Designing a minibinder against an anti-anti-sigma factor

The target is an anti-anti-sigma factor, a kind of bacterial protein that helps regulate transcription. The sequence shown may be only one domain of it.

Target sequence: MPLNIRTEGDLAILSHFGQLLNDPKHFDASLDLKELLEQGYRHVVLDLRGVREMGATSIGLLTTLTRLVRQQGGEVVLANANHGTKDFIEMMRMDAYWDLFDSLEEAKSFYRRVST

The starting design is a helical minibinder of 94 residues: MTLKELYGSLSPEDRSDVLLTSARRVVRKSPSIDPEALIELGEAWVEAAADDPEMPAKAEAAQILVDAVRARPDASPEEIERLESLLRRARESQ

In silico complex, binder last:
């Protein structure tokens, strides 16, 4: 199953990373993201619902997507990470690199506050 | 898995971005952060990047942390010296 992309207003929500990370076509995600950036989306949520284990490949993909957005003046936050994923991100000191939200609604609320 | 192994698996561009962005974000978001937490973070980064001579970003990230701690009235001379030692090690590994 490919990466899922959904838009709500000026927000882009990328999901289904759990299935994508088991697929050798991980590189396709950056092409889809570049198209969203060309359309002007700058507020991005990476929805980690369904990601069971985090590892070097997962972090690498999320990091590359995040760098591409930030290089265009945008921002990326993470949503719906399970406890093991949060612990891994914190252990790897990547909680300095990302804002993490327990839910998609909290991530959306973050962006609404920034937009006002 | 270790922080060194994770950083070794990232592209050079991603490694640099992680170090610099994280340093800037930590300093921006936490003006009252305990200097010991900054020292621990900087030591982890320099150790993780120790074998990468093509990574000038580690010295730049360490400098960002040093500047932030030096600006704080509550930092002890010992904490400042630890961060300056970290910066020297980061520069010497390049």
């Amino acid at each position: 199953m490919p990466l899922n992309i959904r838009t709500e207003g000026d927000l882009a929500i990328l999901s289904h990373f759990g299935q994508l990370l088991n697929d050798p076509k991980h590189f396709d995600a950056s092409l889809d993201l570049k198209e969203l950036l060309e359309q002007g989306y700058r507020h991005v949520v990476l929805d980690l619902r369904g990601v069971r284990e985090m590892g070097a490949t997962s972090i690498g993909l999320l990091t590359t997507l995040t760098r591409l957005v930030r290089q265009q003046g945008g921002e990326v936050v993470l949503a719906n990470a399970n406890h093991g994923t949060k612990d891994f991100i914190e252990m790897m000191r990547m909680d300095a690199y990302w804002d993490l939200f327990d839910s998609l609604e909290e991530a959306k609320s973050f962006y609404r506050r920034v937009s006002t | 898995m270790t922080l060194k192994e994770l950083y070794g698996s990232l592209s050079p561009e991603d490694r640099s971005d992680v170090l610099l962005t994280s340093a800037r974000r930590v300093v921006r978001k936490s003006p009252s952060i305990d200097p010991e937490a900054l020292i621990e973070l900087g030591e982890a980064w320099v150790e993780a990047a120790a074998d990468d001579p093509e990574m000038p970003a580690k010295a730049e990230a360490a400098q960002i942390l040093v500047d932030a701690v030096r600006a704080r009235p509550d930092a002890s001379p010992e904490e400042i010296e630890r961060l300056e030692s970290l910066l020297r090690r980061a520069r010497e590994s390049q």

The site is mostly helical. One stretch of the target contributes Ala56, Ile59, Gly60, Thr63, Thr64, Arg67 and Arg70. Another contributes Phe88, Met91, Met92, Met94, Ala96 and Tyr97, along with the loop residues Arg93, Trp98 and Asp99. Glu75 lies on a strand.

All structures and binding effects described here are computed, and none has been measured. Every edit is in the binder. Each candidate is built from and compared with the parent sequence, meaning the best design so far.

Candidate 1 carries p.Leu10Ser, which is predicted to be very harmful. Binder Leu10 sits in a loop and only grazes target Gly60, yet with serine the binder cannot be placed reliably. So faint a contact does not explain the loss, though leucine may support the binder's own fold.

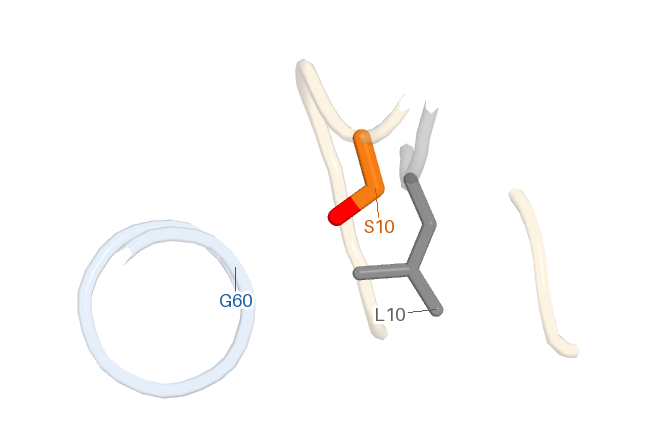
The p.Leu10Ser edit near target Gly60, with the old side chain in gray, the new one in orange and target residues in blue. Only one of the repeated predictions is pictured each time, with dashes for its possible hydrogen bonds; the text counts only contacts that most of the models share.

Candidate 2 combines p.Leu3Gln, p.Asp14Glu and p.Lys29Leu, and predicted affinity falls steeply. In the parent sequence, Leu3 of helix 1 rests on target Met92. In helix 2, Asp14 touches target Thr63, hydrogen-bonds to Thr64 and forms a salt bridge with Arg67, while Lys29 pairs with target Asp99. The edits make a hydrophobic contact polar, lengthen an acid and remove a charge. No dependable binding arrangement emerges, and the blame cannot be divided.

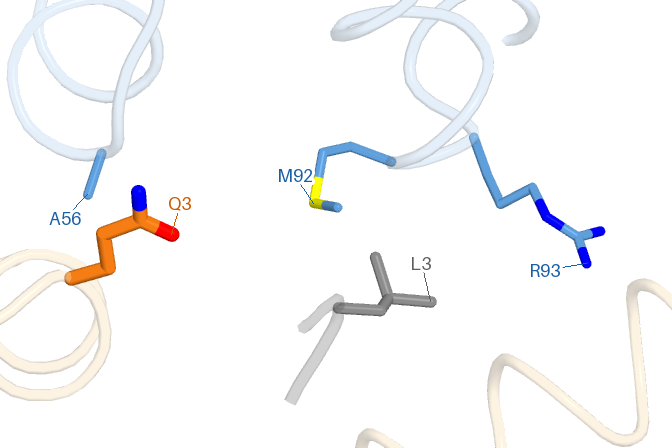
The p.Leu3Gln edit, with the variant laid onto the earlier design's pose, near target Ala56, Met92 and Arg93.

Candidate 3, with p.Leu3Asn, p.Glu13Asp and p.Lys29Phe, is predicted to destabilize the complex greatly. Again position 3 turns polar and position 29 loses its charge, and now Glu13, which lies against target Arg67, is shortened. The binder's placement is again uncertain. Positions 3 and 29 are shared suspects, but neither is tested alone.

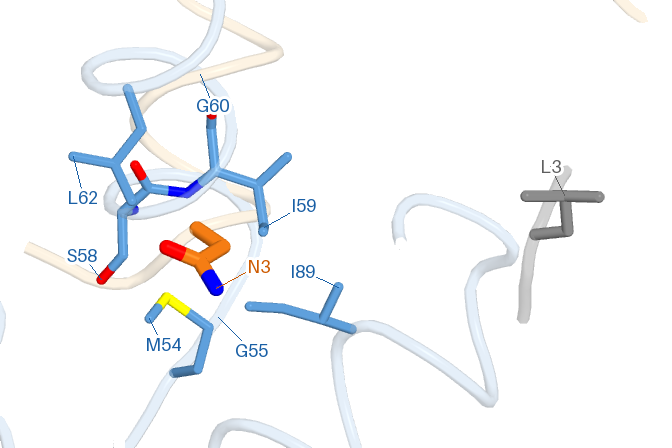
The p.Leu3Asn edit, with the variant laid onto the earlier design's pose, near target residues including Met54, Ile59 and Ile89.

In candidate 4, p.Met1Phe and p.Arg25Gln are together predicted to be harmful. At the binder's N-terminus, phenylalanine keeps methionine's contacts with target Phe88 and Met92 but loses Ala56. Arg25, in helix 2, forms salt bridges with target Glu75 and Asp99, hydrogen-bonds to the backbone of Ala96 and Tyr97, and leans on Tyr97. The shorter, neutral glutamine merely touches Ala96. Losing this network plausibly outweighs any relief from repulsion by nearby target Arg70.

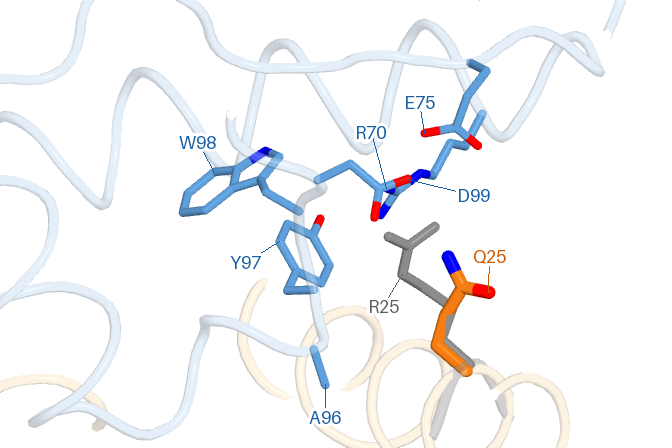
The p.Arg25Gln edit amid target Arg70, Glu75, Ala96, Tyr97, Trp98 and Asp99.

Predicted affinity falls for candidate 5, which carries p.Leu6Phe, p.Arg25Gln and p.Leu41Asp. In helix 1, Leu6 contacts target Ile59 and Met92, and phenylalanine adds Ala56 and Met94. In helix 3, Asp41 turns a simple contact with target Arg93 into a salt bridge, and binder Leu3 also reaches that arginine. Gln25, however, again touches only Ala96. The repeated loss suggests that Arg25 matters, without isolating it.

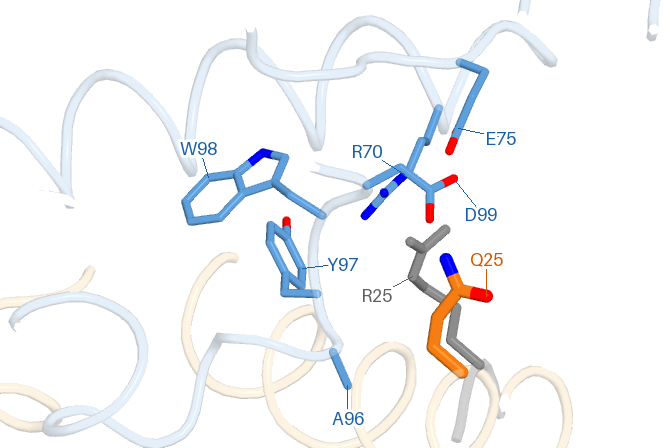
The p.Arg25Gln edit beside target Glu75, Asp99 and their neighbors Arg70, Ala96, Tyr97 and Trp98.

Candidate 6 pairs p.Leu6Gly with p.Leu41Ile and is predicted to be harmless, with no clear gain. Gly6 loses target Ile59 and scarcely meets Met92, while Ile41 lets go of Arg93. Meanwhile, binder Met1 picks up target Met91 and binder Leu3 picks up Arg93, which may compensate. The starting design remains the parent sequence.

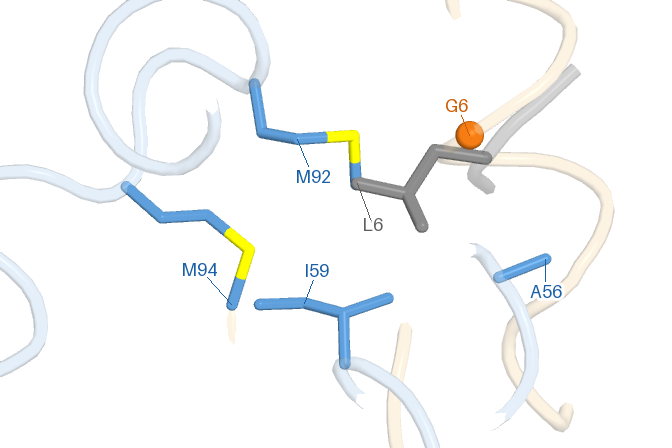
The p.Leu6Gly edit near target Ala56, Ile59, Met92 and Met94.

Candidate 7 carries p.Thr21Ser alone, and predicted affinity rises. Both residues lie against target Tyr97 from helix 2, but serine lacks a methyl group. Nearby, binder Arg25 gives up target Glu75, gains hydrogen bonds to the backbone of Asp95 and Trp98, and settles against Ala96. The smaller side chain may let the helix fit more comfortably beside the tyrosine. This candidate becomes the parent sequence.

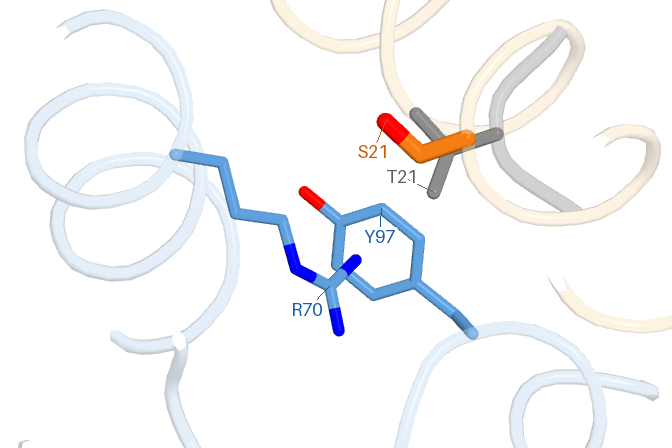
The p.Thr21Ser edit beside target Arg70 and Tyr97.

The edit in candidate 8, p.Ala44Gly, is predicted to destabilize the complex. Ala44, in helix 3, touches target Arg93, whereas glycine makes no lasting contact. Binder Arg25 also shifts back toward target Glu75. The methyl group probably provides useful packing, and glycine tends to weaken helices as well.

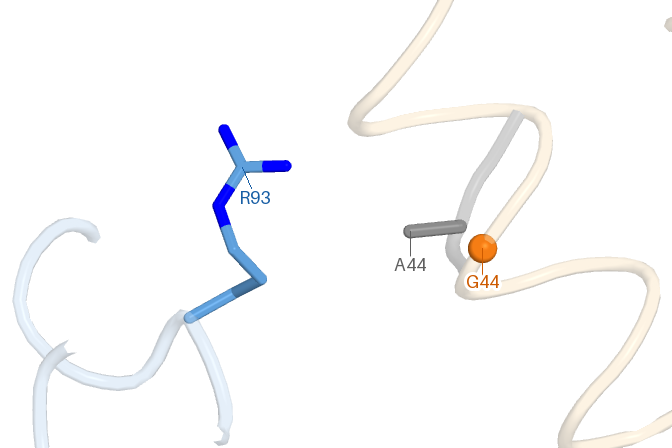
The p.Ala44Gly edit beside target Arg93.

Candidate 9 introduces p.Leu6Ser, which is predicted to be harmful. Leu6 now covers target Ala56, Ile59 and Met92, and serine keeps only Met92. Binder Ser22 also loses target Ala96, and Arg25 again turns toward Glu75. A hydroxyl may suit this greasy patch poorly. Lost bulk is an incomplete explanation, since glycine is tolerated in candidate 6, albeit in a different background.

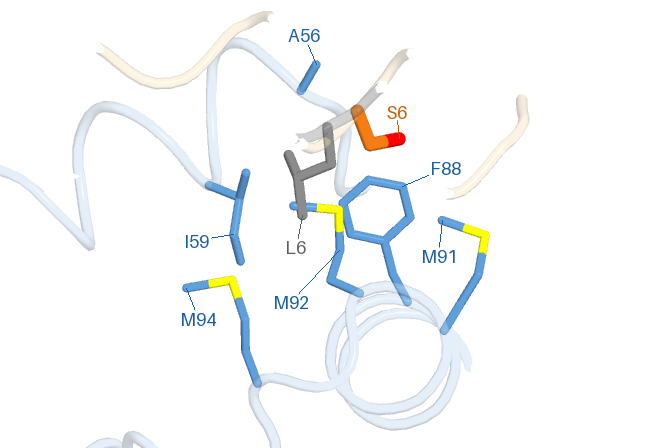
The p.Leu6Ser edit near target Ala56, Ile59, Phe88, Met91, Met92 and Met94.

Together, p.Asp14Asn and p.Leu41Val in candidate 10 are predicted to be helpful. Asn14 replaces the salt bridge to target Arg67 with a hydrogen bond, keeps the bond to Thr64 and the contact with Thr63, and adds a bond to the Gly60 backbone. An amide can donate as well as accept hydrogen bonds, which may suit this spot. Val41 largely withdraws from target Arg93 and Ala96, while binder Glu40 pairs with Arg93. Binder Arg25 regains target Glu75 and the Tyr97 backbone but loses its bonds to Asp95 and Trp98, so those bonds seem dispensable. Neither edit can take sole credit, and both enter the parent sequence.

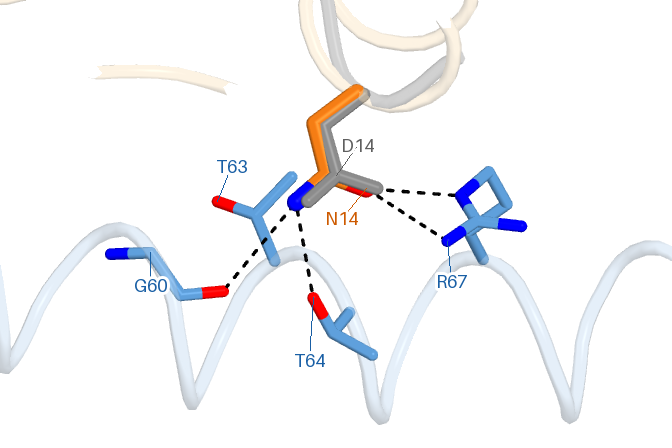
The p.Asp14Asn edit among target Gly60, Thr63, Thr64 and Arg67.

With p.Asn14Asp, p.Val46Ala and p.Ala71Glu in candidate 11, predicted affinity falls sharply. Asp14 restores the salt bridge with target Arg67 but loses the bond to Gly60, and binder Glu40 releases target Arg93. Positions 46 and 71, in helices 3 and 4, make no persistent target contact before or after. The result fits a preference for asparagine, but those other edits could be disturbing the binder's fold.

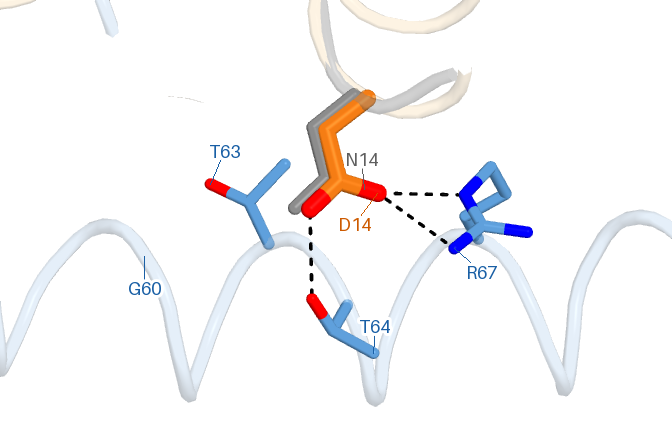
The p.Asn14Asp edit among target Gly60, Thr63, Thr64 and Arg67.

Candidate 12 brings p.Val18Arg and p.Ser22Trp, a pair predicted to be severely harmful. In helix 2, Val18 nestles against target Met94 and Tyr97, and Ser22 against Ala96. With the replacements, no trustworthy model of the complex results. Both are far larger and one is charged, so crowding of this close-fitting face is a likely cause.

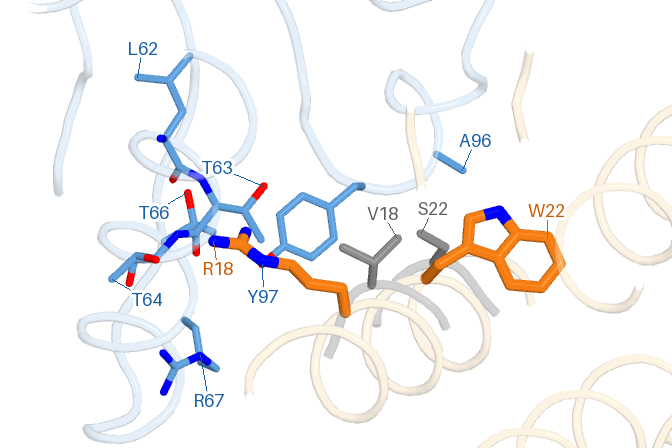
The p.Val18Arg and p.Ser22Trp edits, with the variant laid onto the earlier design's pose, near target residues including Thr63, Arg67, Ala96 and Tyr97.

Candidate 13, combining p.Leu3Ile, p.Val27Ala and p.Glu40Asp, is predicted to stabilize the complex. Ile3 preserves the hydrophobic contact with target Met92. Position 27, in helix 2, has no regular target partner either way. In helix 3, the shorter Asp40 loses the salt bridge and only brushes target Arg93. These contacts do not account for the gain. All three edits are carried into the parent sequence.

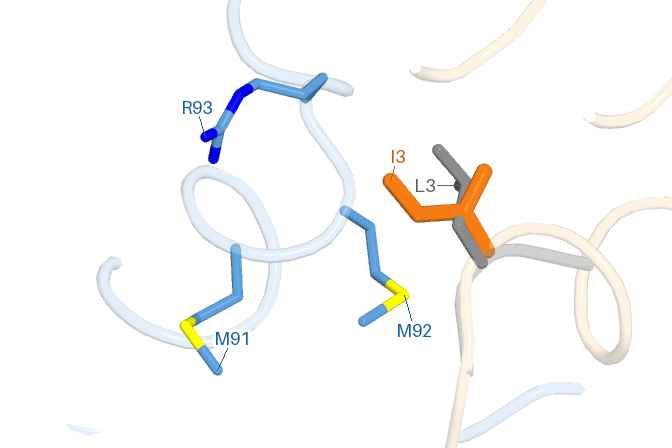
The p.Leu3Ile edit near target Met91, Met92 and Arg93.

For p.Leu6Tyr, in candidate 14, predicted affinity falls. Tyrosine retains leucine's contacts with target Ala56, Ile59 and Met92 and adds Met94, while binder Arg25 trades target Glu75 and the Tyr97 backbone for the Asp95 and Trp98 backbone. As with phenylalanine, wider contact brings no evident benefit, perhaps because a rigid ring fits this patch awkwardly.

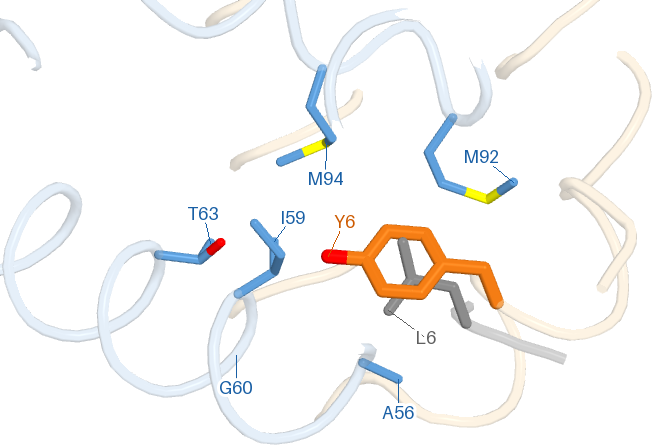
The p.Leu6Tyr edit near target Ala56, Ile59, Gly60, Thr63, Met92 and Met94.

In candidate 15, p.Ser22Thr is predicted to be harmless, leaving affinity about level. Threonine keeps serine's contact with target Ala96 and also reaches Tyr97. There seems to be room for a methyl group but little reward, so the parent sequence keeps serine.

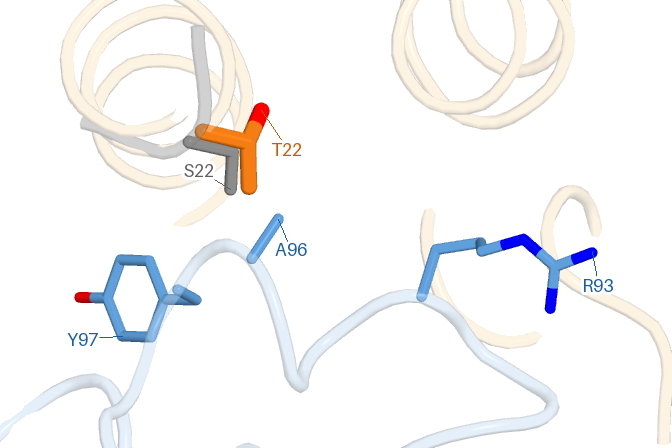
The p.Ser22Thr edit near target Arg93, Ala96 and Tyr97.

Candidate 16 joins p.Asp17Glu with p.Trp45Lys and is predicted to destabilize the complex strongly. In helix 2, Glu17 keeps aspartate's contacts with target Arg67 and Tyr97, including the hydrogen bond to the tyrosine, and binder Ser21 gains a bond to target Arg70. In helix 3, Trp45 lies on target Met94 and hydrogen-bonds to the Met92 backbone. Lysine loses both interactions and bonds to the Arg93 backbone instead. The missing indole is the likelier cause, though the edits are not separated.

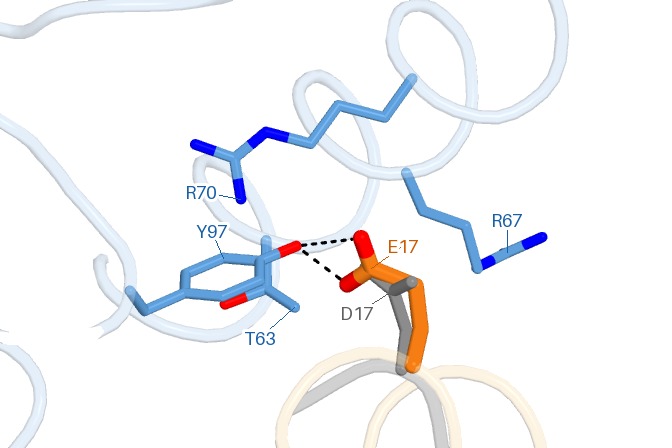
The p.Asp17Glu edit near target Thr63, Arg67, Arg70 and Tyr97.

The best design overall is candidate 13, which carries p.Leu3Ile, p.Asp14Asn, p.Thr21Ser, p.Val27Ala, p.Glu40Asp and p.Leu41Val. Its predicted affinity is far above that of the starting design, and its interface is modelled with confidence.

Final sequence: MTIKELYGSLSPENRSDVLLSSARRVARKSPSIDPEALIDVGEAWVEAAADDPEMPAKAEAAQILVDAVRARPDASPEEIERLESLLRRARESQ

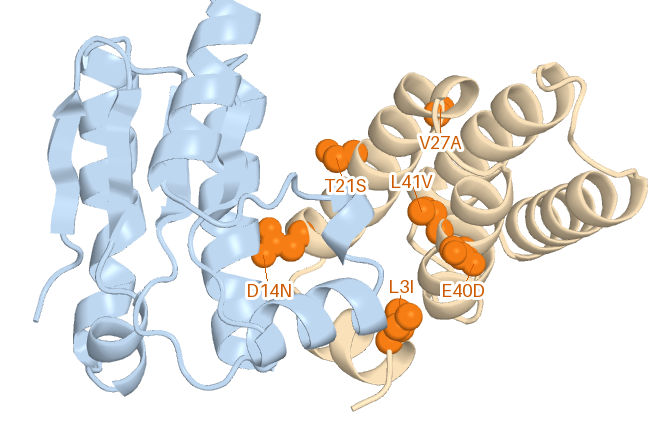
The whole final complex, with the target in pale blue, the binder in pale orange and side chains that differ from the start as orange spheres.

For this target, the predictions favor aliphatic side chains at binder positions 3 and 6, facing target Met92 and, for position 6, Ala56 and Ile59. Helix 2 carries most of the interface. There the favored design has Asn14 bonding to target Thr64 and Arg67, Asp17 bonding to Tyr97, and compact residues at 18, 21 and 22 against Met94, Ala96 and Tyr97. Long, positive side chains at 25 and 29 reach target Asp99, with Arg25 also reaching Glu75. In helix 3, Ala44 and Trp45 cover target Arg93 and Met94.

The single edits support keeping Leu6, Leu10, Ser21 and Ala44, and argue against serine at 6 or 10, tyrosine at 6 and glycine at 44. Less directly, the combined edits warn against a polar residue at 3, bulk at 18 and 22, loss of charge at 25 or 29, and lysine at 45. An extra contact or salt bridge does not by itself mean higher predicted affinity.